# Reshaping a minibinder for a Heliobacterium HPt domain

The target is an HPt domain-containing protein from Heliobacterium, and the sequence used here may represent just one of its domains. The binding site is mostly helical, with a hydrophobic patch bordered by acidic side chains and a short loop. The binder is a helical miniprotein of 72 residues.

Target sequence: MGYSIEEAAAALTLAPEDLQDIFEAFFAEAAETLERCEPAIRNGDFAMLGELVHDLKGSASNLRMEQVRELAYQLELAAKEGNMEKIQTDFSKLSLEVVRLKEQIQRYYE

Starting binder sequence: GLSLRQLRRKREFLRKMIEKLEERLRELERSGGEESEEAAARLRGLLAALEYDYRQAEEEIEEAERRERAAQ

A model of the two together, with the target as the first chain:
Amino acid sequence: MGYSIEEAAAALTLAPEDLQDIFEAFFAEAAETLERCEPAIRNGDFAMLGELVHDLKGSASNLRMEQVRELAYQLELAAKEGNMEKIQTDFSKLSLEVVRLKEQIQRYYE
Amino acid sequence: GLSLRQLRRKREFLRKMIEKLEERLRELERSGGEESEEAAARLRGLLAALEYDYRQAEEEIEEAERRERAAQ
Repeated sequence: MGYSIEEAAAALTLAPEDLQDIFEAFFAEAAETLERCEPAIRNGDFAMLGELVHDLKGSASNLRMEQVRELAYQLELAAKEGNMEKIQTDFSKLSLEVVRLKEQIQRYYE
Repeated sequence: GLSLRQLRRKREFLRKMIEKLEERLRELERSGGEESEEAAARLRGLLAALEYDYRQAEEEIEEAERRERAAQ
């Protein structure tokens, strides 16, 4: 069943209409964060990578985006371990989920 | 750490959430009844956490701006 905008809004004591511009702000932040993850991964800067995904995890948690939060958490753990193969896999999963969720949310408000 | 641009986006994200939740809290406070007061109590807790994060983001922004001025 995936992410429900109506359930997330209810959990925040808001209407779905209140979330539209908040979602726009989230995805703008997420896009920049993910863009910065790429050179951090290439350069082996795992401290920077961890900080970036930790921030994204917090924003996703505030919007109850559990799949994004979980994938960001797993990438954060992989960064602390310095496991490059896991980092690359988890970054791909996180990036794809952010795209999928953005498209779901855009369709909801069409 | 986070870039100045990222910190400003985080602050904007938090500001939008806080504004909407504050508006909702005012509506609940005008209403009476047990259900409205329970929702208001939960919302006050969420707002306190978001306001703390907002203040932290502002402190980080100010520090980042000082570092940029010092480097010029």

All structures and binding outcomes here come from computation, not measurement.

In the starting model, the binder's first helix lays Phe13 and Met17 across a patch that includes target Ile22, Phe26 and Leu63. Binder Arg5, Arg9 and Lys10 pair with acidic residues on one side, while Arg24 reaches the target loop at Thr13 on the other. Each design is compared with the parent sequence, meaning the best binder found up to that point. Substitutions always refer to the binder.

## 1. p.Lys20Phe

Scoring p.Lys20Phe suggests much poorer binding. In the first helix, Lys20 lies against target Leu14, Asp18 and Ile22, but the variant cannot be placed reliably on the target. Lysine's flexible carbon chain and charged tip probably suit this partly hydrophobic, partly acidic spot better than a rigid ring. Lys20 stays.

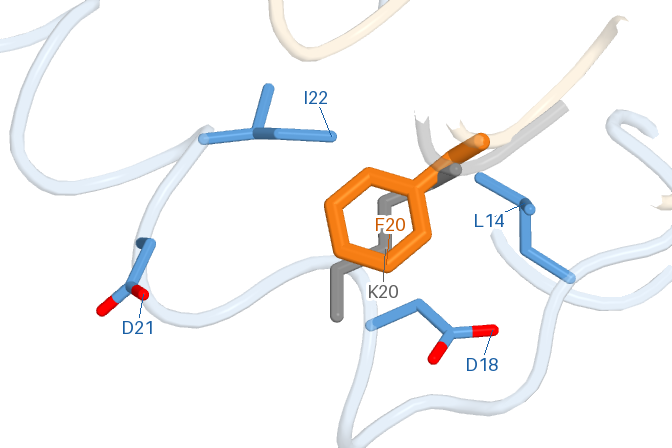
The p.Lys20Phe site, with the old side chain in gray, the new one in orange, and target Leu14, Asp18, Asp21 and Ile22 in blue. Dashes in these pictures mark polar contacts in a single prediction; only those that persist from model to model count as bonds in the text.

## 2. p.Phe13Asn

The p.Phe13Asn variant is predicted to engage the target far less strongly than the parent sequence. Phe13 sits mid-interface among target Ile22, Ala25, Phe26, Ser59, Asn62 and Leu63. Asparagine yields no dependable complex, presumably because a small polar amide cannot cover this largely hydrophobic surface. Phe13 is kept.

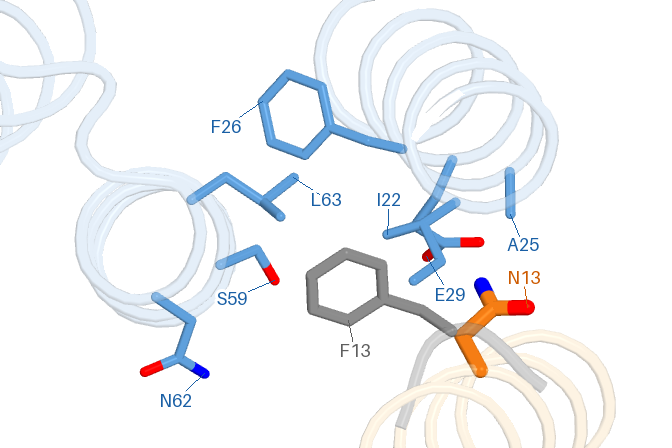
The p.Phe13Asn site with target residues including Ile22, Ala25, Phe26 and Leu63.

## 3. p.Arg24Tyr

For p.Arg24Tyr, the computed change in binding is a large decrease. Further along the first helix, Arg24 rests against target Thr13 and hydrogen-bonds to its backbone. With tyrosine, the binding arrangement becomes uncertain. The stiff ring may be unable to reproduce arginine's reach to the loop, and Arg24 remains.

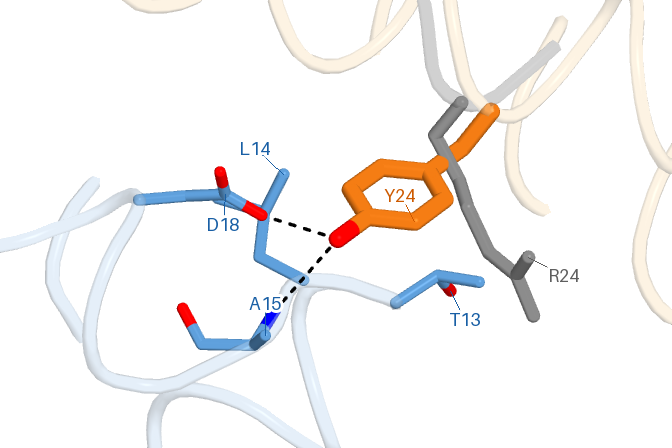
The p.Arg24Tyr site beside target Thr13, Leu14, Ala15 and Asp18.

## 4. p.Leu2Gln

Modelling p.Leu2Gln suggests essentially unchanged binding. Leu2, in the binder's N-terminal loop, touches target Leu52 and Asp55. Glutamine keeps the Leu52 contact and hydrogen-bonds to Asp55.

Elsewhere, binder Ser3 replaces Gly1 and Gln6 in hydrogen bonding to target Arg36, Lys10 settles against target Glu29 and Asp55, and Lys16 loses its salt bridge to target Asp21. These changes appear to balance, and the parent sequence stands.

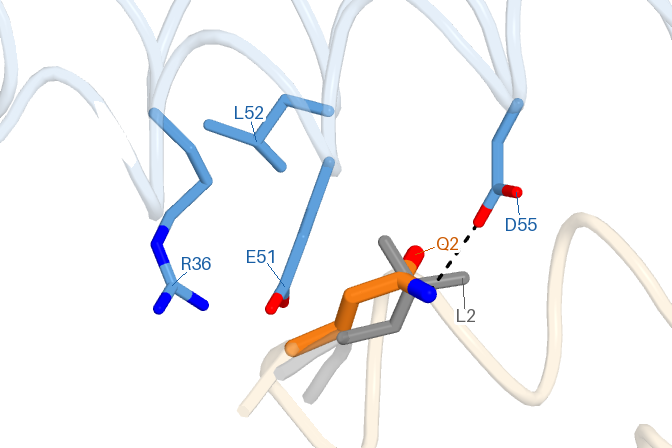
The p.Leu2Gln site with target Arg36, Glu51, Leu52 and Asp55.

## 5. p.Leu2Ile

The p.Leu2Ile variant is expected to bind less strongly than the parent sequence. Isoleucine still meets target Leu52 but trades Asp55 for Glu51. Since polar glutamine is tolerated, shape may matter more here than hydrophobicity: unlike leucine and glutamine, isoleucine branches right next to the backbone. Leu2 stays.

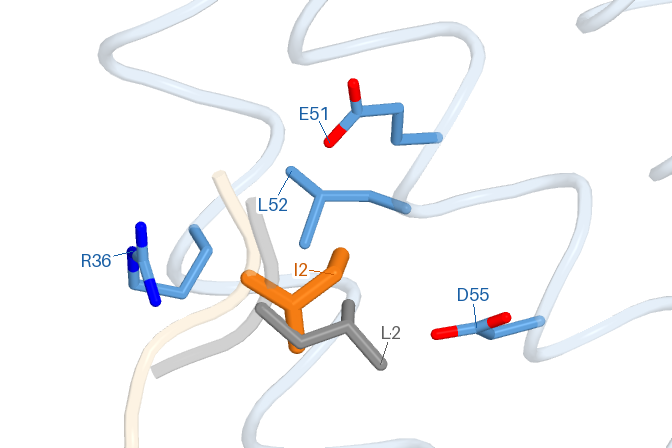
The p.Leu2Ile site with target Arg36, Glu51, Leu52 and Asp55.

## 6. p.Lys10Tyr

The predicted effect of p.Lys10Tyr is a steep fall in binding. Lys10, in the first helix, forms a salt bridge with target Asp55, whereas the variant has no trustworthy bound model. Tyrosine may be too bulky for this polar stretch of the interface. The substitution is dropped.

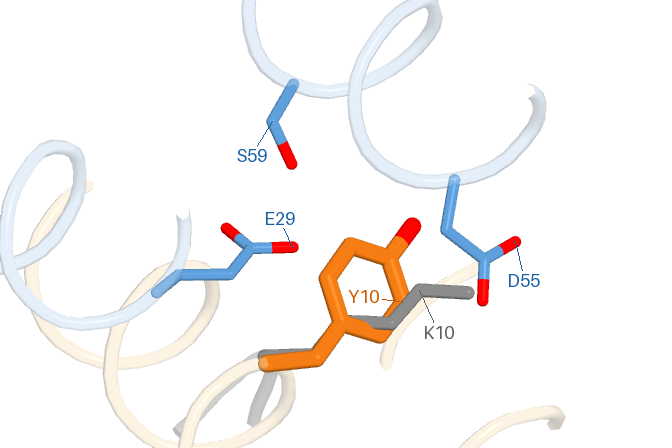
The p.Lys10Tyr site near target Glu29, Asp55 and Ser59.

## 7. p.Gln6Thr

Scoring p.Gln6Thr suggests better binding. Early in the first helix, Gln6 lies against target Glu32 and Arg36 and hydrogen-bonds to Thr33 and Arg36. The shorter threonine only grazes these residues.

Binder Leu2, Lys10 and Leu43 gain close contact with target Glu51, Asp55 and Thr13, respectively. Meanwhile, Gly1 loses its hydrogen bond to target Arg36, and Arg9 and Lys16 lose their salt bridges. A smaller side chain may let the binder seat more comfortably, though the contacts do not settle the cause. This design becomes the parent sequence.

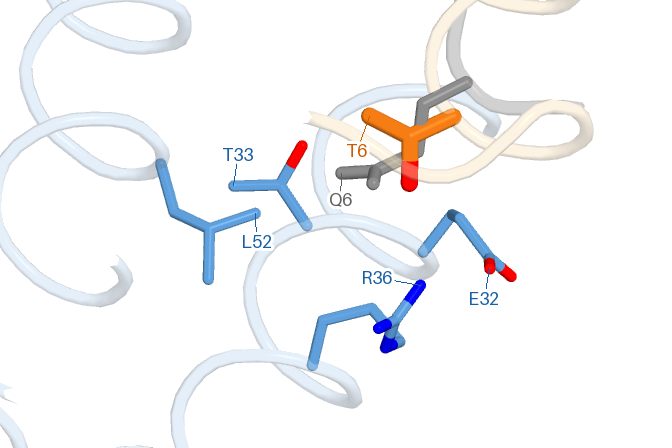
The p.Gln6Thr site with target Glu32, Thr33, Arg36 and Leu52.

## 8. p.Leu50Val

The p.Leu50Val variant is predicted to engage the target much more weakly than the new parent sequence. Leu50, in the second helix, just brushes target Asn62, and valine makes no consistent contact. Binder Asp53 gains a hydrogen bond to target Asn62, while Arg24 loses its bond to the target Thr13 backbone. The local contacts cannot explain so large an effect, which might reflect altered packing between the binder's helices. Leu50 is retained.

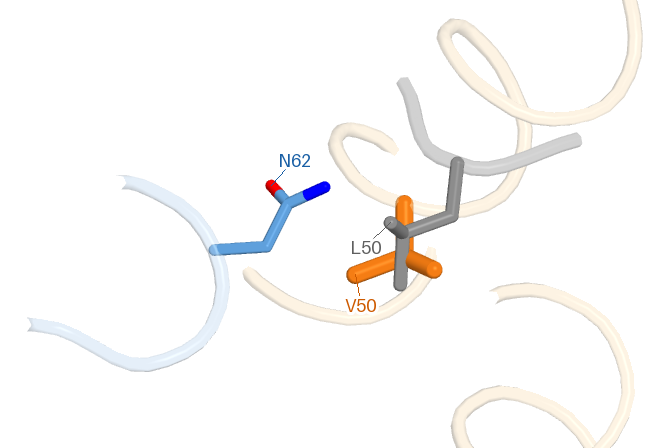
The p.Leu50Val site beside target Asn62.

## 9. p.Arg24Leu

For p.Arg24Leu, computed binding drops sharply. In the parent sequence, Arg24 touches target Thr13 and Leu14 and hydrogen-bonds to the Thr13 backbone. Leucine still touches Thr13, but its side chain cannot form that bond, and binder Leu43 loses its own Thr13 contact. Together with the tyrosine result, this suggests that the loop favors a long, flexible hydrogen-bond donor. Arg24 stays.

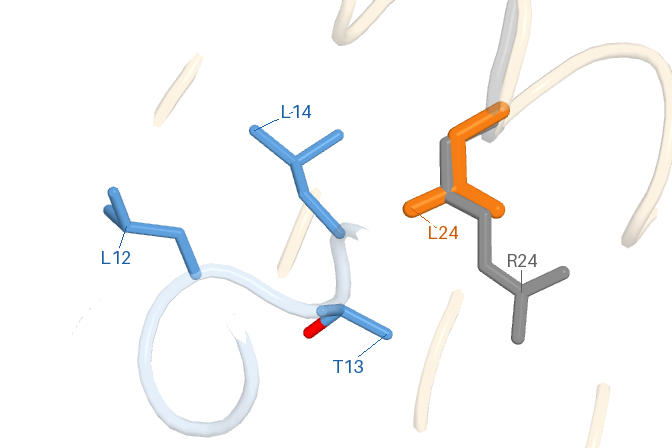
The p.Arg24Leu site with target Leu12, Thr13 and Leu14.

## 10. p.Met17Trp

Modelling p.Met17Trp suggests far poorer binding. Met17, a helical turn from Phe13, nestles among target Leu12, Ile22, Asn62 and Leu63. With tryptophan, no convincing complex emerges. Its broad, rigid ring probably overfills a space that methionine can bend into, and Met17 is kept.

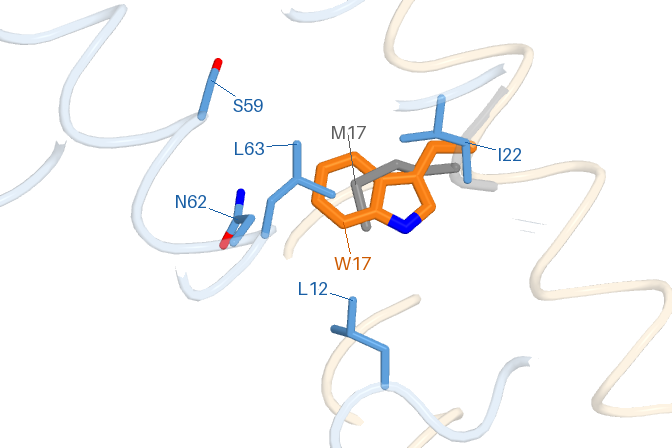
The p.Met17Trp site among target Leu12, Ile22, Ser59, Asn62 and Leu63.

## 11. p.Arg5Lys

The p.Arg5Lys variant is expected to bind about as strongly as the parent sequence. Near the start of the first helix, either side chain lies against target Glu32 and forms a salt bridge with it. The two positive groups seem interchangeable here, and Arg5 is carried forward.

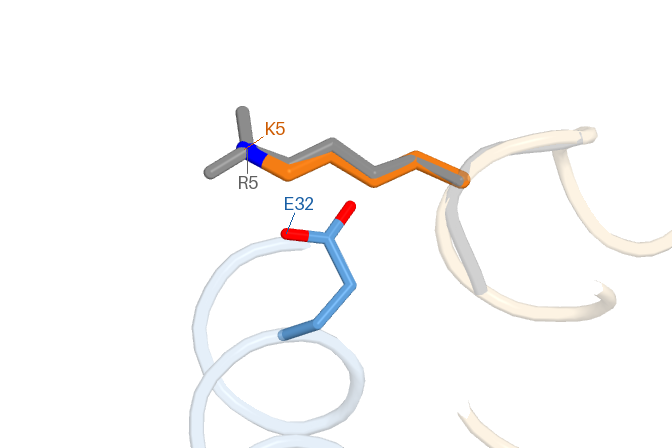
The p.Arg5Lys site next to target Glu32.

## 12. p.Lys10His

The predicted change in binding for p.Lys10His is an increase. Lys10 touches target Glu29 and Asp55, forming a salt bridge with the latter. Histidine keeps both contacts and exchanges the salt bridge for hydrogen bonds to target Glu29 and Ser59. Its compact ring, able to donate and accept hydrogen bonds, plausibly fits where the larger tyrosine does not.

The gain comes even though binder Leu2 loses contact with target Asp55 and binder Glu60 approaches that same negative residue. This design, carrying Thr6 and His10, becomes the parent sequence.

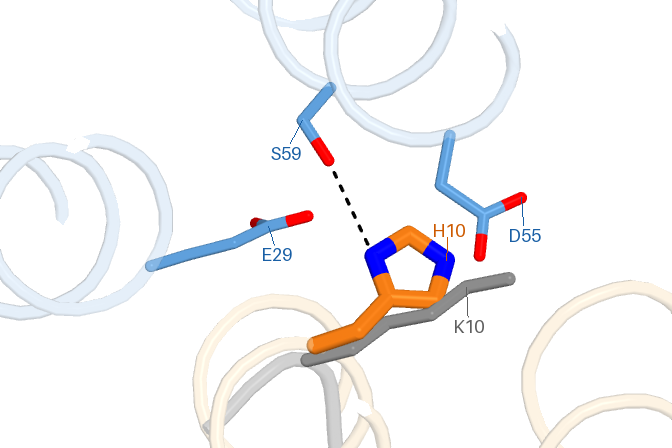
The p.Lys10His site with target Glu29, Asp55 and Ser59.

## 13. p.Ser3Asn

Scoring p.Ser3Asn suggests little change in binding. Ser3, in the N-terminal loop, makes only glancing contact with target Glu32 and Arg36. Asparagine rests more fully against Arg36, but this peripheral contact apparently adds little. The parent sequence keeps Ser3.

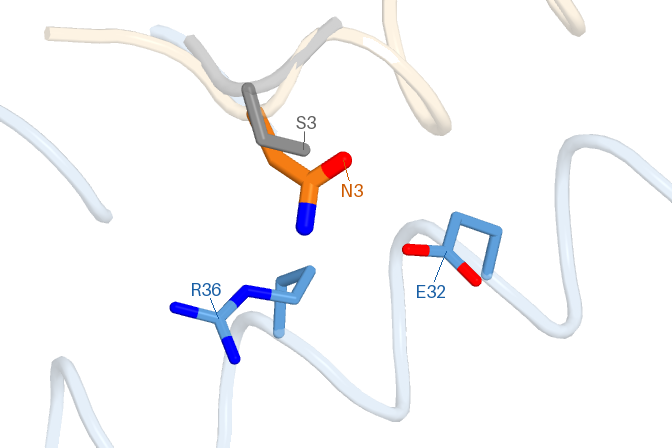
The p.Ser3Asn site near target Glu32 and Arg36.

## 14. p.Phe13Leu

The p.Phe13Leu variant is predicted to engage the target less strongly than the parent sequence. Leucine preserves the contacts with target Ile22, Ala25 and Phe26 but no longer reaches Ser59, Asn62 or Leu63. Among other shifts, binder Leu46 and Leu50 gain contacts, while Arg24 and Leu43 lose some with the target loop.

The penalty is milder than with asparagine, suggesting that hydrophobicity does part of the job and the aromatic ring's breadth does the rest. Phe13 stays.

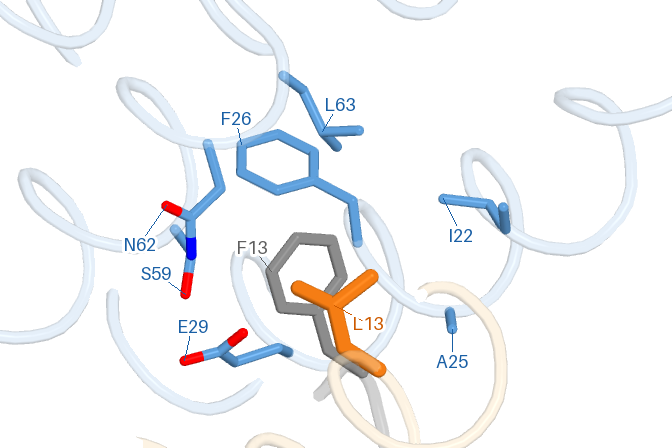
The p.Phe13Leu site with target residues including Ile22, Phe26, Ser59, Asn62 and Leu63.

## 15. p.Met17Arg

For p.Met17Arg, the computed result is a large loss of binding. Met17 now contacts target Ile22, Asn62 and Leu63, while the arginine variant's position on the target is unresolved. Burying a charge among hydrophobic side chains is probably costly, and arginine, like tryptophan, may also be too large. Met17 remains.

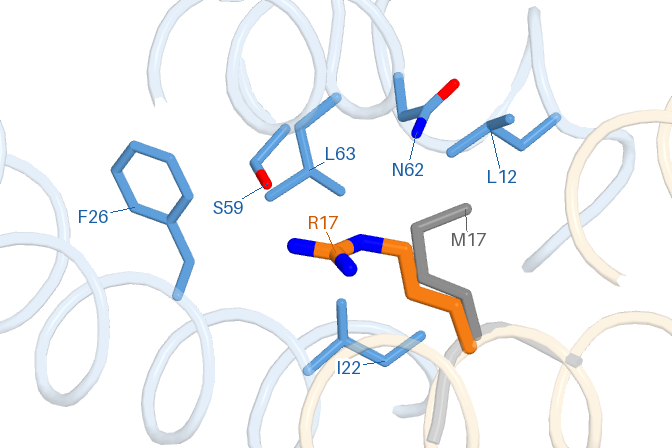
The p.Met17Arg variant laid onto the parent sequence's pose, near target residues including Ile22, Phe26, Asn62 and Leu63.

## 16. p.Leu43Val

Modelling p.Leu43Val suggests about the same binding. From the second helix, both leucine and valine touch target Thr13, and the variant adds a contact between binder Leu46 and target Leu12. A smaller hydrophobic side chain seems adequate but offers no clear advantage, so Leu43 is kept.

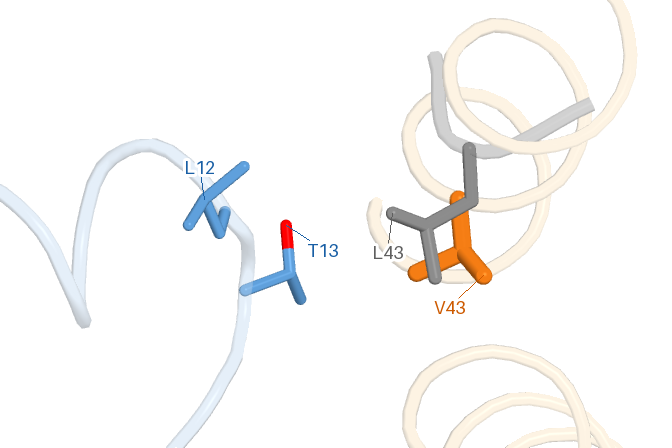
The p.Leu43Val site beside target Leu12 and Thr13.

## 17. p.Leu50Asp

The p.Leu50Asp variant is expected to bind more weakly than the parent sequence. Aspartate turns leucine's faint contact with target Asn62 into a hydrogen bond. However, binder Met17 loses contact with Asn62, and Arg24 no longer rests against target Thr13. New contacts from binder Leu2 and Leu46 apparently do not compensate.

As with valine, replacing Leu50 disturbs contacts made by the first helix, which hints at a supporting role for leucine. Leu50 stays.

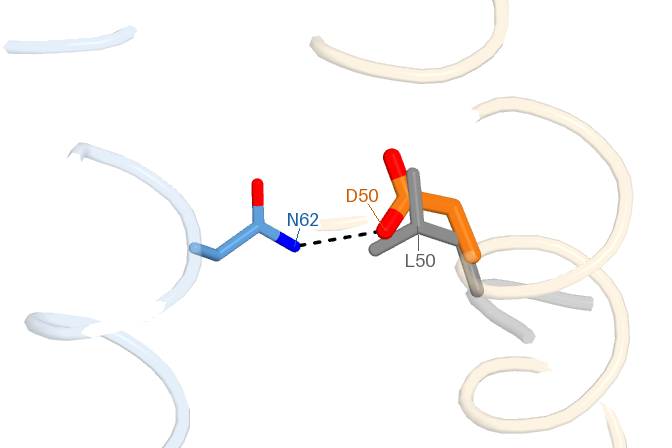
The p.Leu50Asp site beside target Asn62.

## 18. p.Leu14Phe

For p.Leu14Phe, no appreciable change in binding is predicted. Binder Leu14, in the first helix, skims target Asn62, and phenylalanine only lightly meets target Ser59 and Asn62. Binder Lys20 shifts from target Asp18 to a salt bridge with Asp21, Lys16 gains contact with target Ile22, and Arg24 loses its packing against target Thr13. The extra bulk seems to find little surface to cover, and the parent sequence stands.

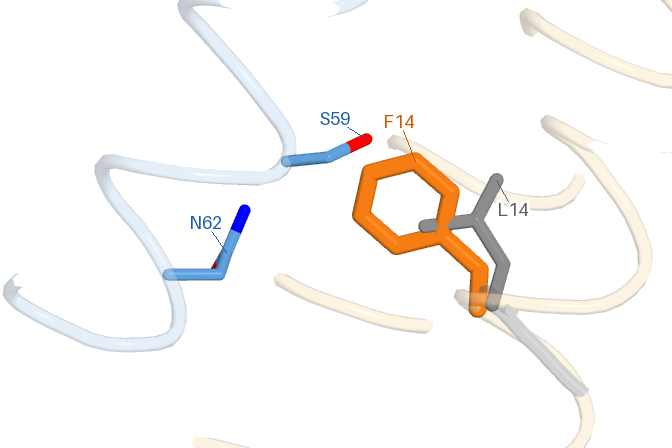
The p.Leu14Phe site near target Ser59 and Asn62.

## The resulting binder

The best design overall is design 12, p.Gln6Thr + p.Lys10His. It is predicted to bind far better than the starting sequence, and its interface is modelled with confidence.

Final binder sequence: GLSLRTLRRHREFLRKMIEKLEERLRELERSGGEESEEAAARLRGLLAALEYDYRQAEEEIEEAERRERAAQ

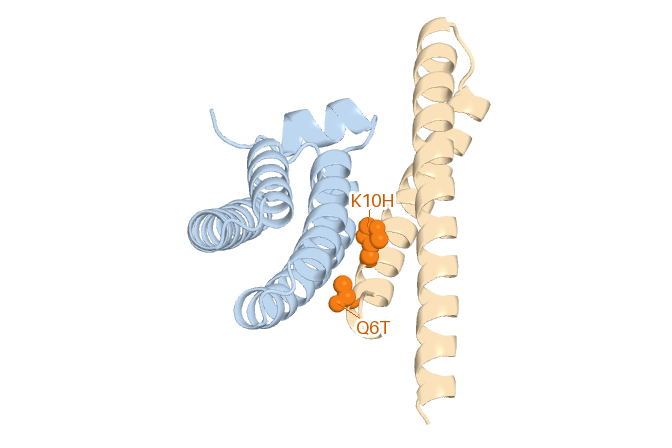
The final complex, with the target in pale blue, the binder in pale orange and the p.Gln6Thr + p.Lys10His side chains as orange spheres.

## What this target wants from a binder

The predictions favor a helix with a closely fitted hydrophobic center. Binder position 13 does best with a broad aromatic ring, phenylalanine, reaching from target Ile22 and Phe26 across to Leu63. Position 17 favors flexible, uncharged methionine.

Around that center, the models favor specific polar side chains: compact His10 to hydrogen-bond with target Glu29 and Ser59, Lys20 to span the mixed surface around target Asp18 and Ile22, and Arg24 to reach the target Thr13 backbone. At binder position 6, short threonine is preferred to glutamine despite making less contact. Positions 3, 5, 14 and 43 tolerate the alternatives tried, and position 2 accepts leucine or glutamine.

The predictions argue against shrinking Phe13, adding bulk or charge at position 17, placing large aromatic rings at positions 10, 20 or 24, giving up the hydrogen-bond donor at 24, or using isoleucine at 2. They also favor keeping Leu50, which hardly meets the target yet may help hold the contacting residues in place.